# Lecture Notes: A Nanobody Against a Molybdopterin-Binding Protein

The target was a molybdopterin-binding protein from Coriobacteriia, possibly a single domain of it. The binder was a nanobody, a one-domain antibody fragment that makes most of its contacts through three loops, CDR1, CDR2 and CDR3. Everything said here about structure and binding was computed, not observed in an experiment.

Target sequence: MIPPVQGAAGQVLHLKGTAYDFGHRIAAIQFSLDEGEHWTTRPTEGTSDYQNVVWTLDFTPPRAGTYRMHVRSVNERGEASPQPALVEFDIR

Starting binder sequence: QVQLVETGGGLVQAGGSLRLSCAASGNLSGVLYMGWFRQAPGKQRELVAAIFSDGVEVYADSVKGRFTISRDNTKGSVYLQMNSLKPEDTAVYYCAAGFRRGSFSDYTYWGRGTQVTVSS

The two are predicted to dock like this:
């Protein structure tokens, strides 16, 4: 189990990670803070069929609490990755 | 419960332009994206352009700078302006609308498609 990222309300968090899609280029990365109800979308630059996409996100939590962020990829076939990654933040 | 109808396809000379329209009917509440896909003979269907629910537009690399997607939220319509067309753009173009099915799974409604043929 990976421990949650620590931070403070009003303080920017500089988040990063990777996404991989075997055989198809990744066209966008999506982030959700509400269990997949709403997604924020970030298009990616052009890539080959085999790529690791390093994604970054600057996020400033507005309030203290525990945040759960899901991250998924959308490839050139329009397919969203089926098991989003989970990043948790504990914000004081 | 969502119907999508494409119009605007046809035959055009290389370098020309076409504008595709997609009329949507039914309940579009909760739509995650609307967009365009294309399929050429013998190839897999590929994303061309989409507008996601957060308003962000995503394009295939092969069409960036030449194609522009737009949406009229009041009519539930989505459009694809295709400029500087190349023979390689020849395909059936499908309108698509994606909806949430489960926590992290989506369901896509597809139109019947409209043929775009670009001659040299």
């Amino acid at each position: 189990m990976i421990p949650p990222v620590q931070g403070a309300a009003g303080q920017v968090l500089h988040l990063k990670g990777t996404a991989y899609d075997f055989g198809h280029r990744i066209a966008a990365i999506q982030f959700s803070l509400d269990e997949g109800e709403h997604w924020t979308t970030r298009p990616t630059e052009g890539t080959s069929d085999y790529q690791n996409v390093v994604w970054t996100l600057d996020f400033t939590p507005p309030r203290a609490g525990t945040y759960r962020m899901h991250v998924r990829s959308v490839n050139e076939r329009g397919e969203a990755s089926p098991q989003p990654a989970l990043v948790e933040f504990d914000i004081r | 419960q969502v119907q999508l109808v494409e119009t605007g396809g046809g035959l055009v000379q290389a370098g020309g332009s076409l504008r595709l329209s997609c009329a949507a009917s039914g309940n579009l509440s909760g739509v995650l994206y609307m967009g365009w896909f294309r399929q050429a003979p013998g190839k897999q269907r590929e994303l061309v352009a989409a507008i996601f629910s957060d308003g962000v537009e995503v394009y295939a690399d092969s069409v960036k700078g030449r194609f522009t997607i737009s949406r009229d939220n009041t009519k539930g319509s989505v459009y694809l302006q295709m400029n500087s067309l190349k023979p390689e753009d020849t395909a059936v173009y499908y309108c698509a609308a994606g909806f949430r099915r489960g926590s992290f799974s989506d369901y896509t409604y597809w139109g019947r498609g409209t043929q775009v043929t670009v001659s040299s």

Residues were numbered sequentially along each chain, not by an antibody scheme.

The site on the target combined strand residues, such as T41, P43 and R72, with loop residues, such as E35, G36, E37 and G78. It offered greasy patches, exposed backbone and charges of both signs. In the starting model, the binder's CDR2 lay along target T40, T41 and P43. In CDR3, F104 sat among target E35, G36, W39, H70 and P84, R100 paired with target E37, and D106 paired with target R72.

Each design below was compared with the baseline, the best design so far. Replacements came in pairs, so each outcome belongs to the pair unless another design separates the two.

## 1. R100K and Y107E

This design changed two CDR3 residues, R100K and Y107E. It was predicted to score far below the baseline, which stayed as it was. R100 had formed a salt bridge with target E37 and a hydrogen bond to the backbone of target E35, while Y107 had no steady contact. The new complex could not be modelled reliably. Lysine kept the positive charge, so charge alone did not explain the fall.

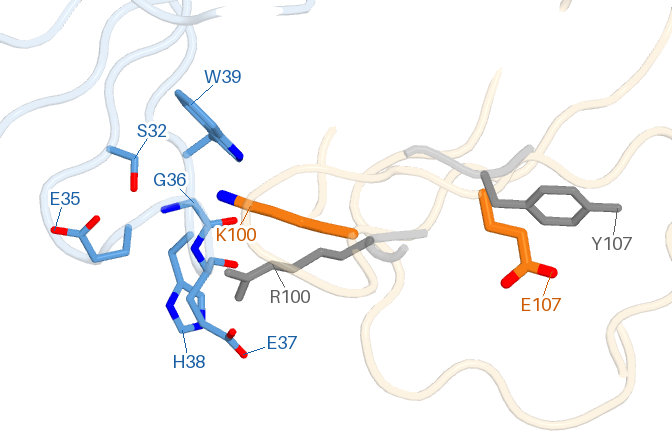
R100K and Y107E laid onto the earlier pose, near target E35, G36 and E37 (old side chains gray, new ones orange, target residues blue). Here and below, any dashes link polar atoms that lie close in one sampled model; the discussion ignores those that don't recur across predictions.

## 2. F99L and R100K

Here the CDR3 replacements were F99L and R100K. The design was predicted to score below the baseline, which was kept. Position 99 had no steady target contact before or after. K100 still paired with target E37 but lost the hydrogen bond to the backbone of target E35. That lost bond may have contributed, since lysine has fewer hydrogen-bonding groups than arginine.

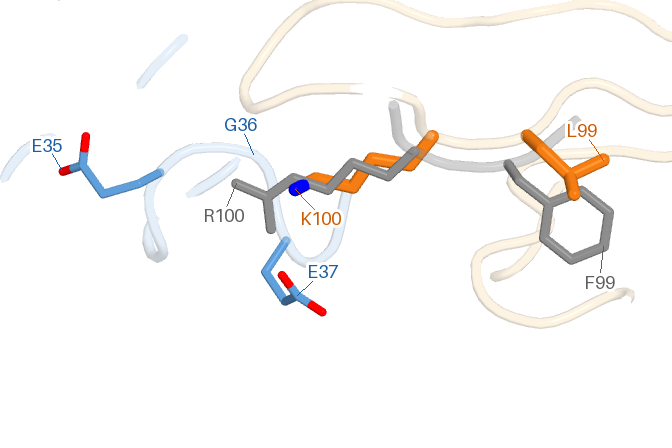
F99L and R100K beside target E35, G36 and E37.

## 3. V56Y and F104D

One replacement fell in CDR2, V56Y, and one in CDR3, F104D. The predicted result scored far below the baseline, which did not change. V56 had packed against target T41 and P43, and F104 against target E35, G36, W39, H70 and P84. The new model gave no dependable contacts. A likely reason is that aspartate put a charge where a greasy ring had been, close to the acidic target E35.

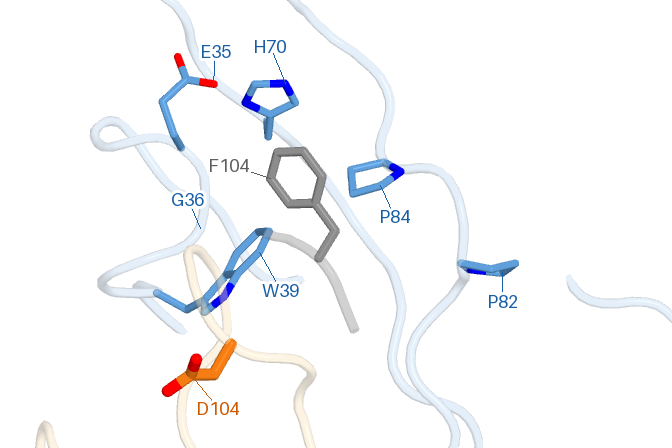
F104D laid onto the earlier pose, among target E35, G36, W39, H70, P82 and P84.

## 4. G98N and D106N

Both replacements, G98N and D106N, were in CDR3. This design was predicted to score above the baseline, so both were carried forward. N98 gained only a slight touch on target G78. N106 gave up the salt bridge with target R72 and kept light contact with target R72 and A80. Elsewhere, binder Y33 gained a hydrogen bond to the backbone of target G78, F52 packed on target V74, and R100 bonded to the backbone of target G36 instead of E35. These gains may have outweighed the lost salt bridge, but the contacts did not settle it.

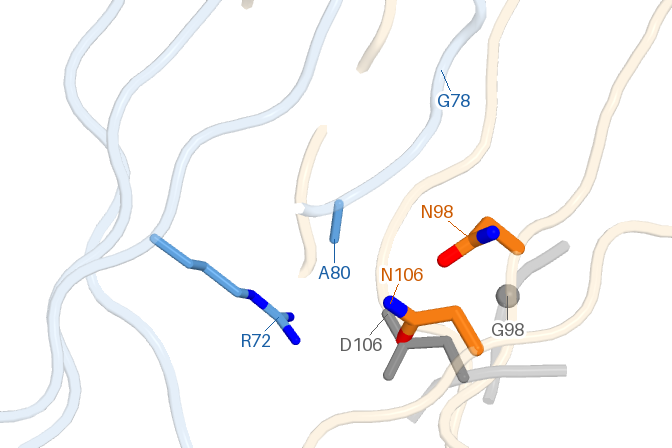
G98N and D106N near target R72, G78 and A80.

## 5. D54I and R100I

The replacements were D54I in CDR2 and R100I in CDR3. The design was predicted to score far below the baseline, which stayed in place. D54 had hydrogen-bonded to both the side chain and the backbone of target T41, and R100 had paired with target E37. No trustworthy pose was found for the new pair. Isoleucine can neither carry a charge nor hydrogen-bond through its side chain, which probably cost both anchors.

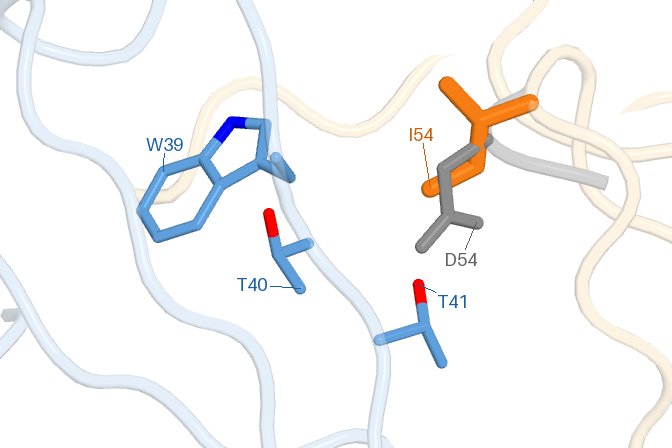
D54I laid onto the earlier pose, near target W39, T40 and T41.

## 6. L32I and Y33F

Two neighbors in CDR1 were changed, L32I and Y33F. The predicted score was level with the baseline, and neither replacement was adopted. I32 touched target W39 and R72 lightly, as L32 had, and also grazed target Q30. F33 kept its packing on target G78 but lost the hydrogen bond to that residue's backbone. The ring may therefore have mattered more than the hydroxyl, though a small gain at position 32 could have hidden a loss.

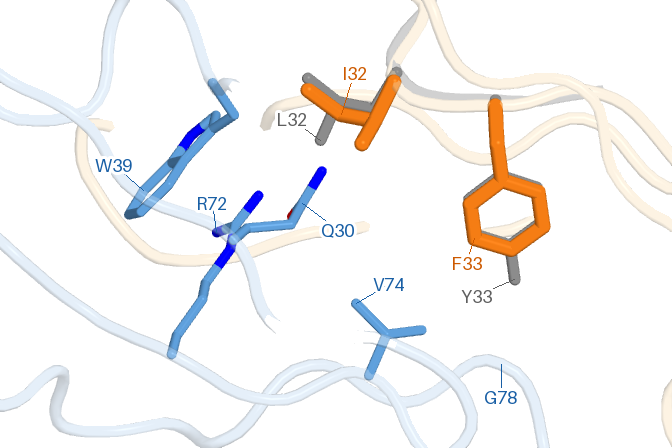
L32I and Y33F near target Q30, W39, R72, V74 and G78.

## 7. V56H and V58M

This design made two CDR2 replacements, V56H and V58M. It was predicted to score far below the baseline, which was retained. V56 had packed on target T41 and P43, and V58 on target A27 and P43. The modelled contacts were too uncertain to read. Both new side chains were larger than valine, and histidine was also more polar, so a poorer fit is a reasonable inference.

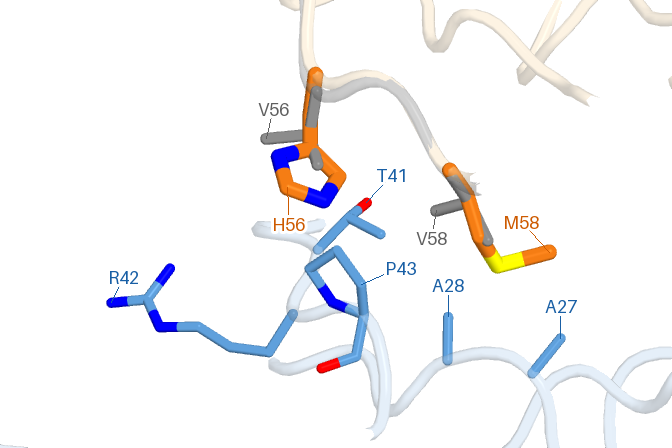
V56H and V58M laid onto the earlier pose, near target A27, A28, T41, R42 and P43.

## 8. Y33H and V56A

The replacements were Y33H in CDR1 and V56A in CDR2. The predicted outcome scored far below the baseline, and nothing was carried forward. Y33 had packed on target G78 and bonded to its backbone, and V56 had covered target T41 and P43. The altered interface could not be placed with confidence. Alanine offered less greasy surface than valine, a possible part of the loss.

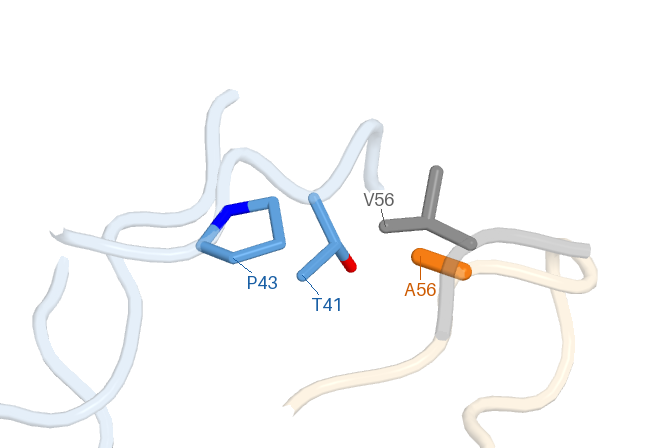
V56A near target T41 and P43.

## 9. F52L and R100G

F52L changed CDR2 and R100G changed CDR3. This design was predicted to score far below the baseline, which stood. F52 had packed on target Q30, T41 and V74, and R100 had held target E37 and the backbone of target G36. The model offered no reliable replacement contacts. Glycine has no side chain with which to pair with target E37, so that loss was expected; the share due to F52L was unknown.

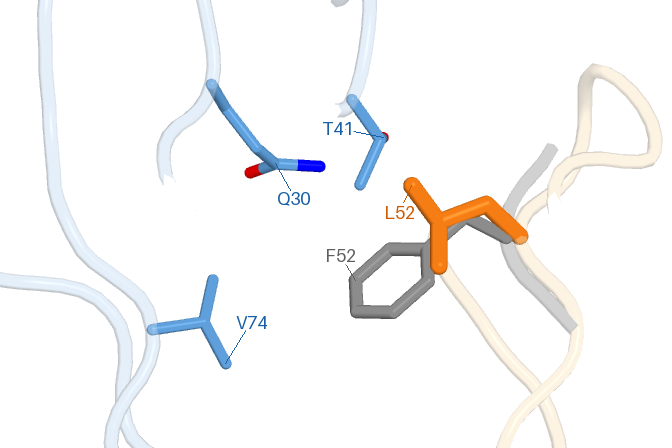
F52L laid onto the earlier pose, near target Q30, T41 and V74.

## 10. Y33K and F104T

The replacements were Y33K in CDR1 and F104T in CDR3. The design was predicted to score far below the baseline, which remained. Y33 had lain on target G78, and F104 had filled the space among target E35, G36, W39, H70 and P84. Neither new residue had a dependable modelled position. Threonine is smaller and more polar than phenylalanine, and probably filled that space poorly.

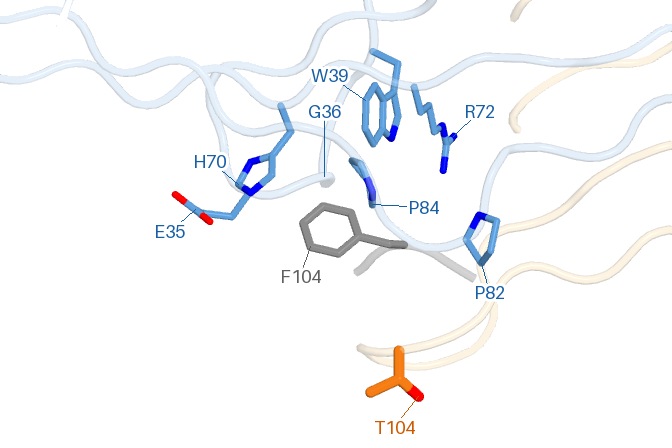
F104T laid onto the earlier pose, near target E35, G36, W39, H70, R72, P82 and P84.

## 11. S103W and N106W

Two tryptophans entered CDR3 through S103W and N106W. The predicted score was far below the baseline, which was not replaced. S103 had made slight contact with target E35 and G36, and N106 with target R72 and A80. No confident arrangement emerged for the new loop. Both positions had carried small side chains close to the target, so crowding was a likely cause.

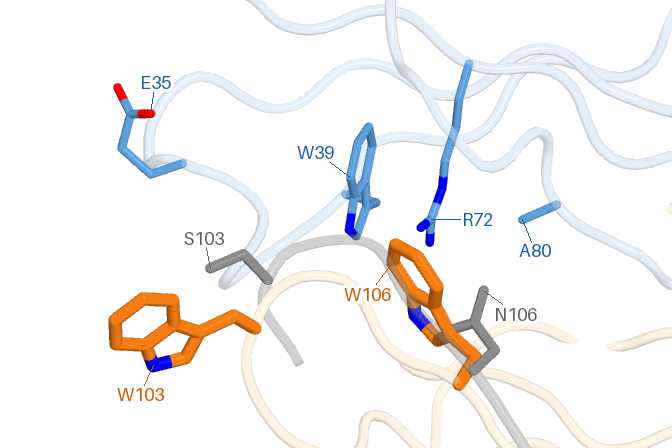
S103W and N106W laid onto the earlier pose, near target E35, W39, R72 and A80.

## 12. L32W and V56T

L32W was in CDR1 and V56T in CDR2. The design was predicted to score far below the baseline, which held. L32 had only grazed target W39 and R72, whereas V56 had packed on target T41 and P43. The new contacts were not modelled reliably. Tryptophan's bulk may have been hard to fit, but the contacts did not show which replacement did the harm.

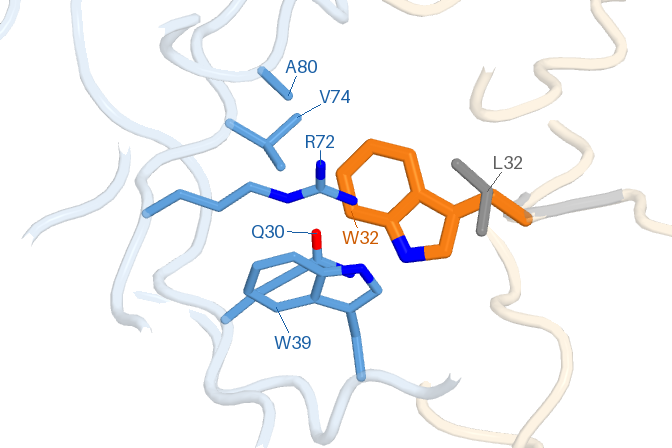
L32W laid onto the earlier pose, near target Q30, W39, R72, V74 and A80.

## 13. F52N and N98L

The replacements were F52N in CDR2 and N98L in CDR3. This design was predicted to score far below the baseline, which carried on unchanged. F52 had packed on target Q30, T41 and V74, while N98 had only brushed target G78. The new pose could not be trusted. Asparagine is small and polar, a weak substitute for an aromatic ring against target V74.

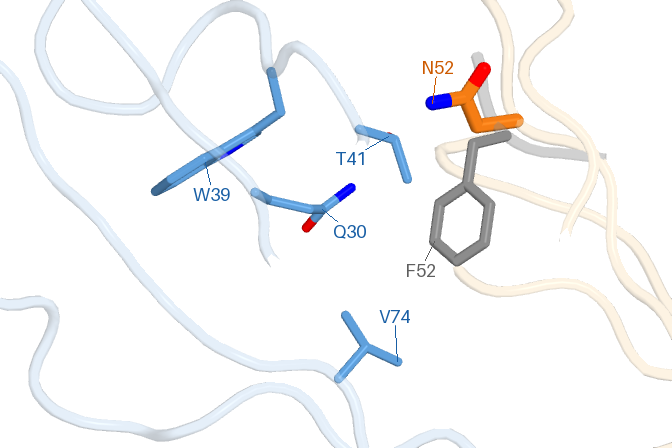
F52N laid onto the earlier pose, near target Q30, W39, T41 and V74.

## 14. F104Y and N106F

Both replacements, F104Y and N106F, were in CDR3. The design was predicted to score far below the baseline, and neither was kept. F104 had packed among target E35, G36, W39, H70 and P84, and N106 had sat lightly by target R72 and A80. No firm contacts could be read from the new model. Tyrosine kept the aromatic ring, so the contacts did not explain whether its hydroxyl, the larger F106 or both caused the fall.

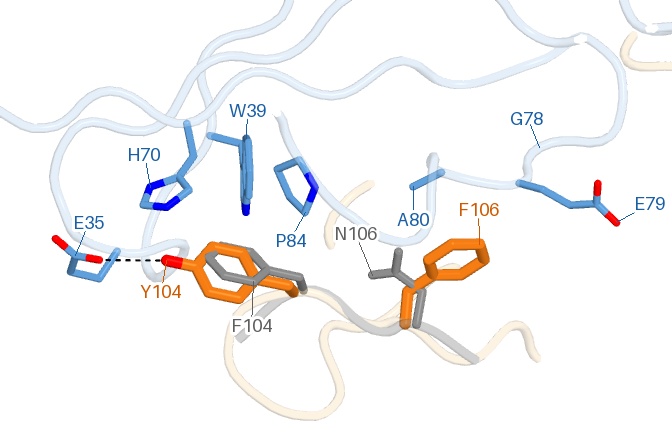
F104Y and N106F near target E35, W39, H70, G78, E79, A80 and P84.

## 15. L32N and S53A

L32N was in CDR1 and S53A in CDR2. This design was predicted to score above the baseline, so both replacements were carried forward. L32 had barely met target W39 and R72; N32 formed hydrogen bonds to target Q30 and R72. Position 53 had no steady contact before or after. Binder N106 also gained a hydrogen bond to target R72. A polar side chain beside polar target residues was the likeliest source of the gain.

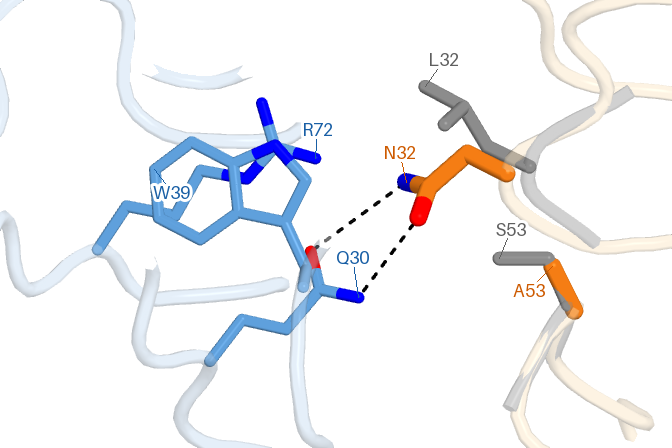
L32N and S53A near target Q30, W39 and R72.

## 16. V56T and F104D

The replacements were V56T in CDR2 and F104D in CDR3. The predicted score was far below the baseline, which stayed put. This time the contacts were readable. T56 still packed on target T41 and P43 and added a hydrogen bond to the backbone of T41. D104 lost F104's broad packing and only brushed target P82 and Q83. Binder R100 also left target E37 and came near target R72, a like charge. The pattern pointed to F104D as the main cause, without proving it.

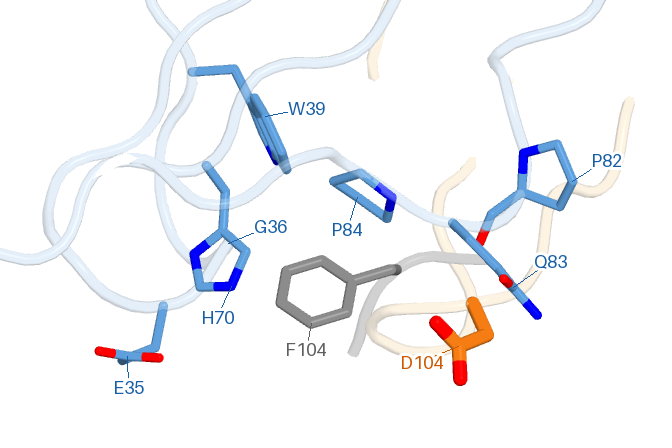
F104D near target E35, G36, W39, H70, P82, Q83 and P84.

## 17. V56R and E57Q

Two adjacent CDR2 residues changed, V56R and E57Q. The design was predicted to score far below the baseline, which was kept. V56 had packed on target T41 and P43, and E57 had made only light contact with target P43. The new side chains could not be placed dependably. Arginine was long and charged where a compact greasy residue had fitted, a probable mismatch.

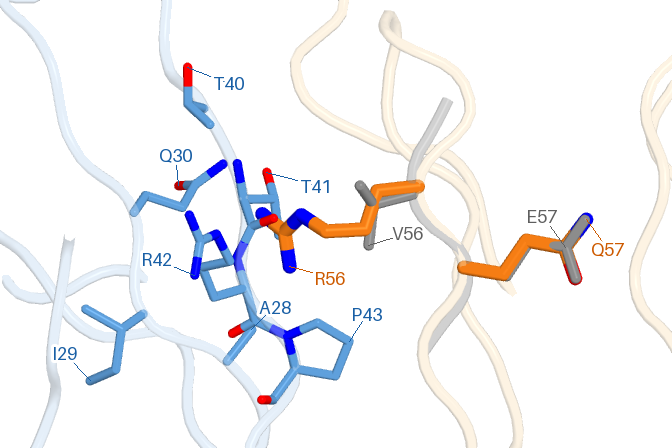
V56R and E57Q laid onto the earlier pose, near target A28, I29, Q30, T40, T41, R42 and P43.

## 18. Y33L and D54N

Y33L was in CDR1 and D54N in CDR2. This design was predicted to score far below the baseline, which did not move. Y33 had packed on target G78 and bonded to its backbone, and D54 had bonded to target T41. The modelled interface was not reliable. Leucine lacked the aromatic ring and asparagine lacked the negative charge, but the two effects could not be separated.

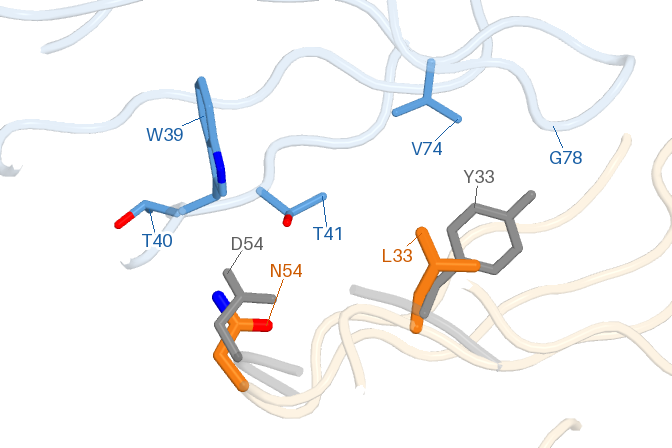
Y33L and D54N laid onto the earlier pose, near target W39, T40, T41, V74 and G78.

## The Final Design

The best design was the one that added L32N and S53A to G98N and D106N. It was predicted to score far above the starting design, and its modelled interface was confident.

Final binder sequence: QVQLVETGGGLVQAGGSLRLSCAASGNLSGVNYMGWFRQAPGKQRELVAAIFADGVEVYADSVKGRFTISRDNTKGSVYLQMNSLKPEDTAVYYCAANFRRGSFSNYTYWGRGTQVTVSS

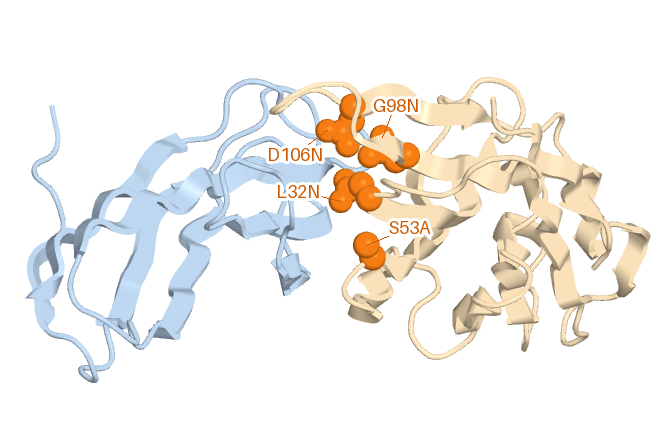
The whole final complex, with the target pale blue, the binder pale orange and the side chains that differ from the start as orange spheres.

## What This Target Wanted from a Binder

The predictions favored a greasy, well-filled core with polar contacts around it. At position 104, phenylalanine was preferred among target E35, G36, W39, H70 and P84: aspartate, threonine and tyrosine all fell far below, though always with a partner. Position 52 favored phenylalanine over leucine or asparagine. Valine was favored at 56, where larger, smaller and polar substitutes all appeared in poor designs, and at 58, where only methionine was tried.

Around that core, arginine at 100 suited target E37 and the nearby backbone, and even lysine did less well. Aspartate at 54 suited target T41. Position 33 favored an aromatic ring on target G78; phenylalanine held level, while histidine, lysine and leucine appeared in designs that fell far below. Near target R72, asparagine at 32 and 106 was favored, with its hydrogen bonds the likely benefit.

The designs to avoid, on these predictions, put bulky aromatics at 32, 103 or 106, a charge at 104, or a greasy side chain at 54 or 100. Because the replacements were paired, these remain preferences, not proven rules for single positions.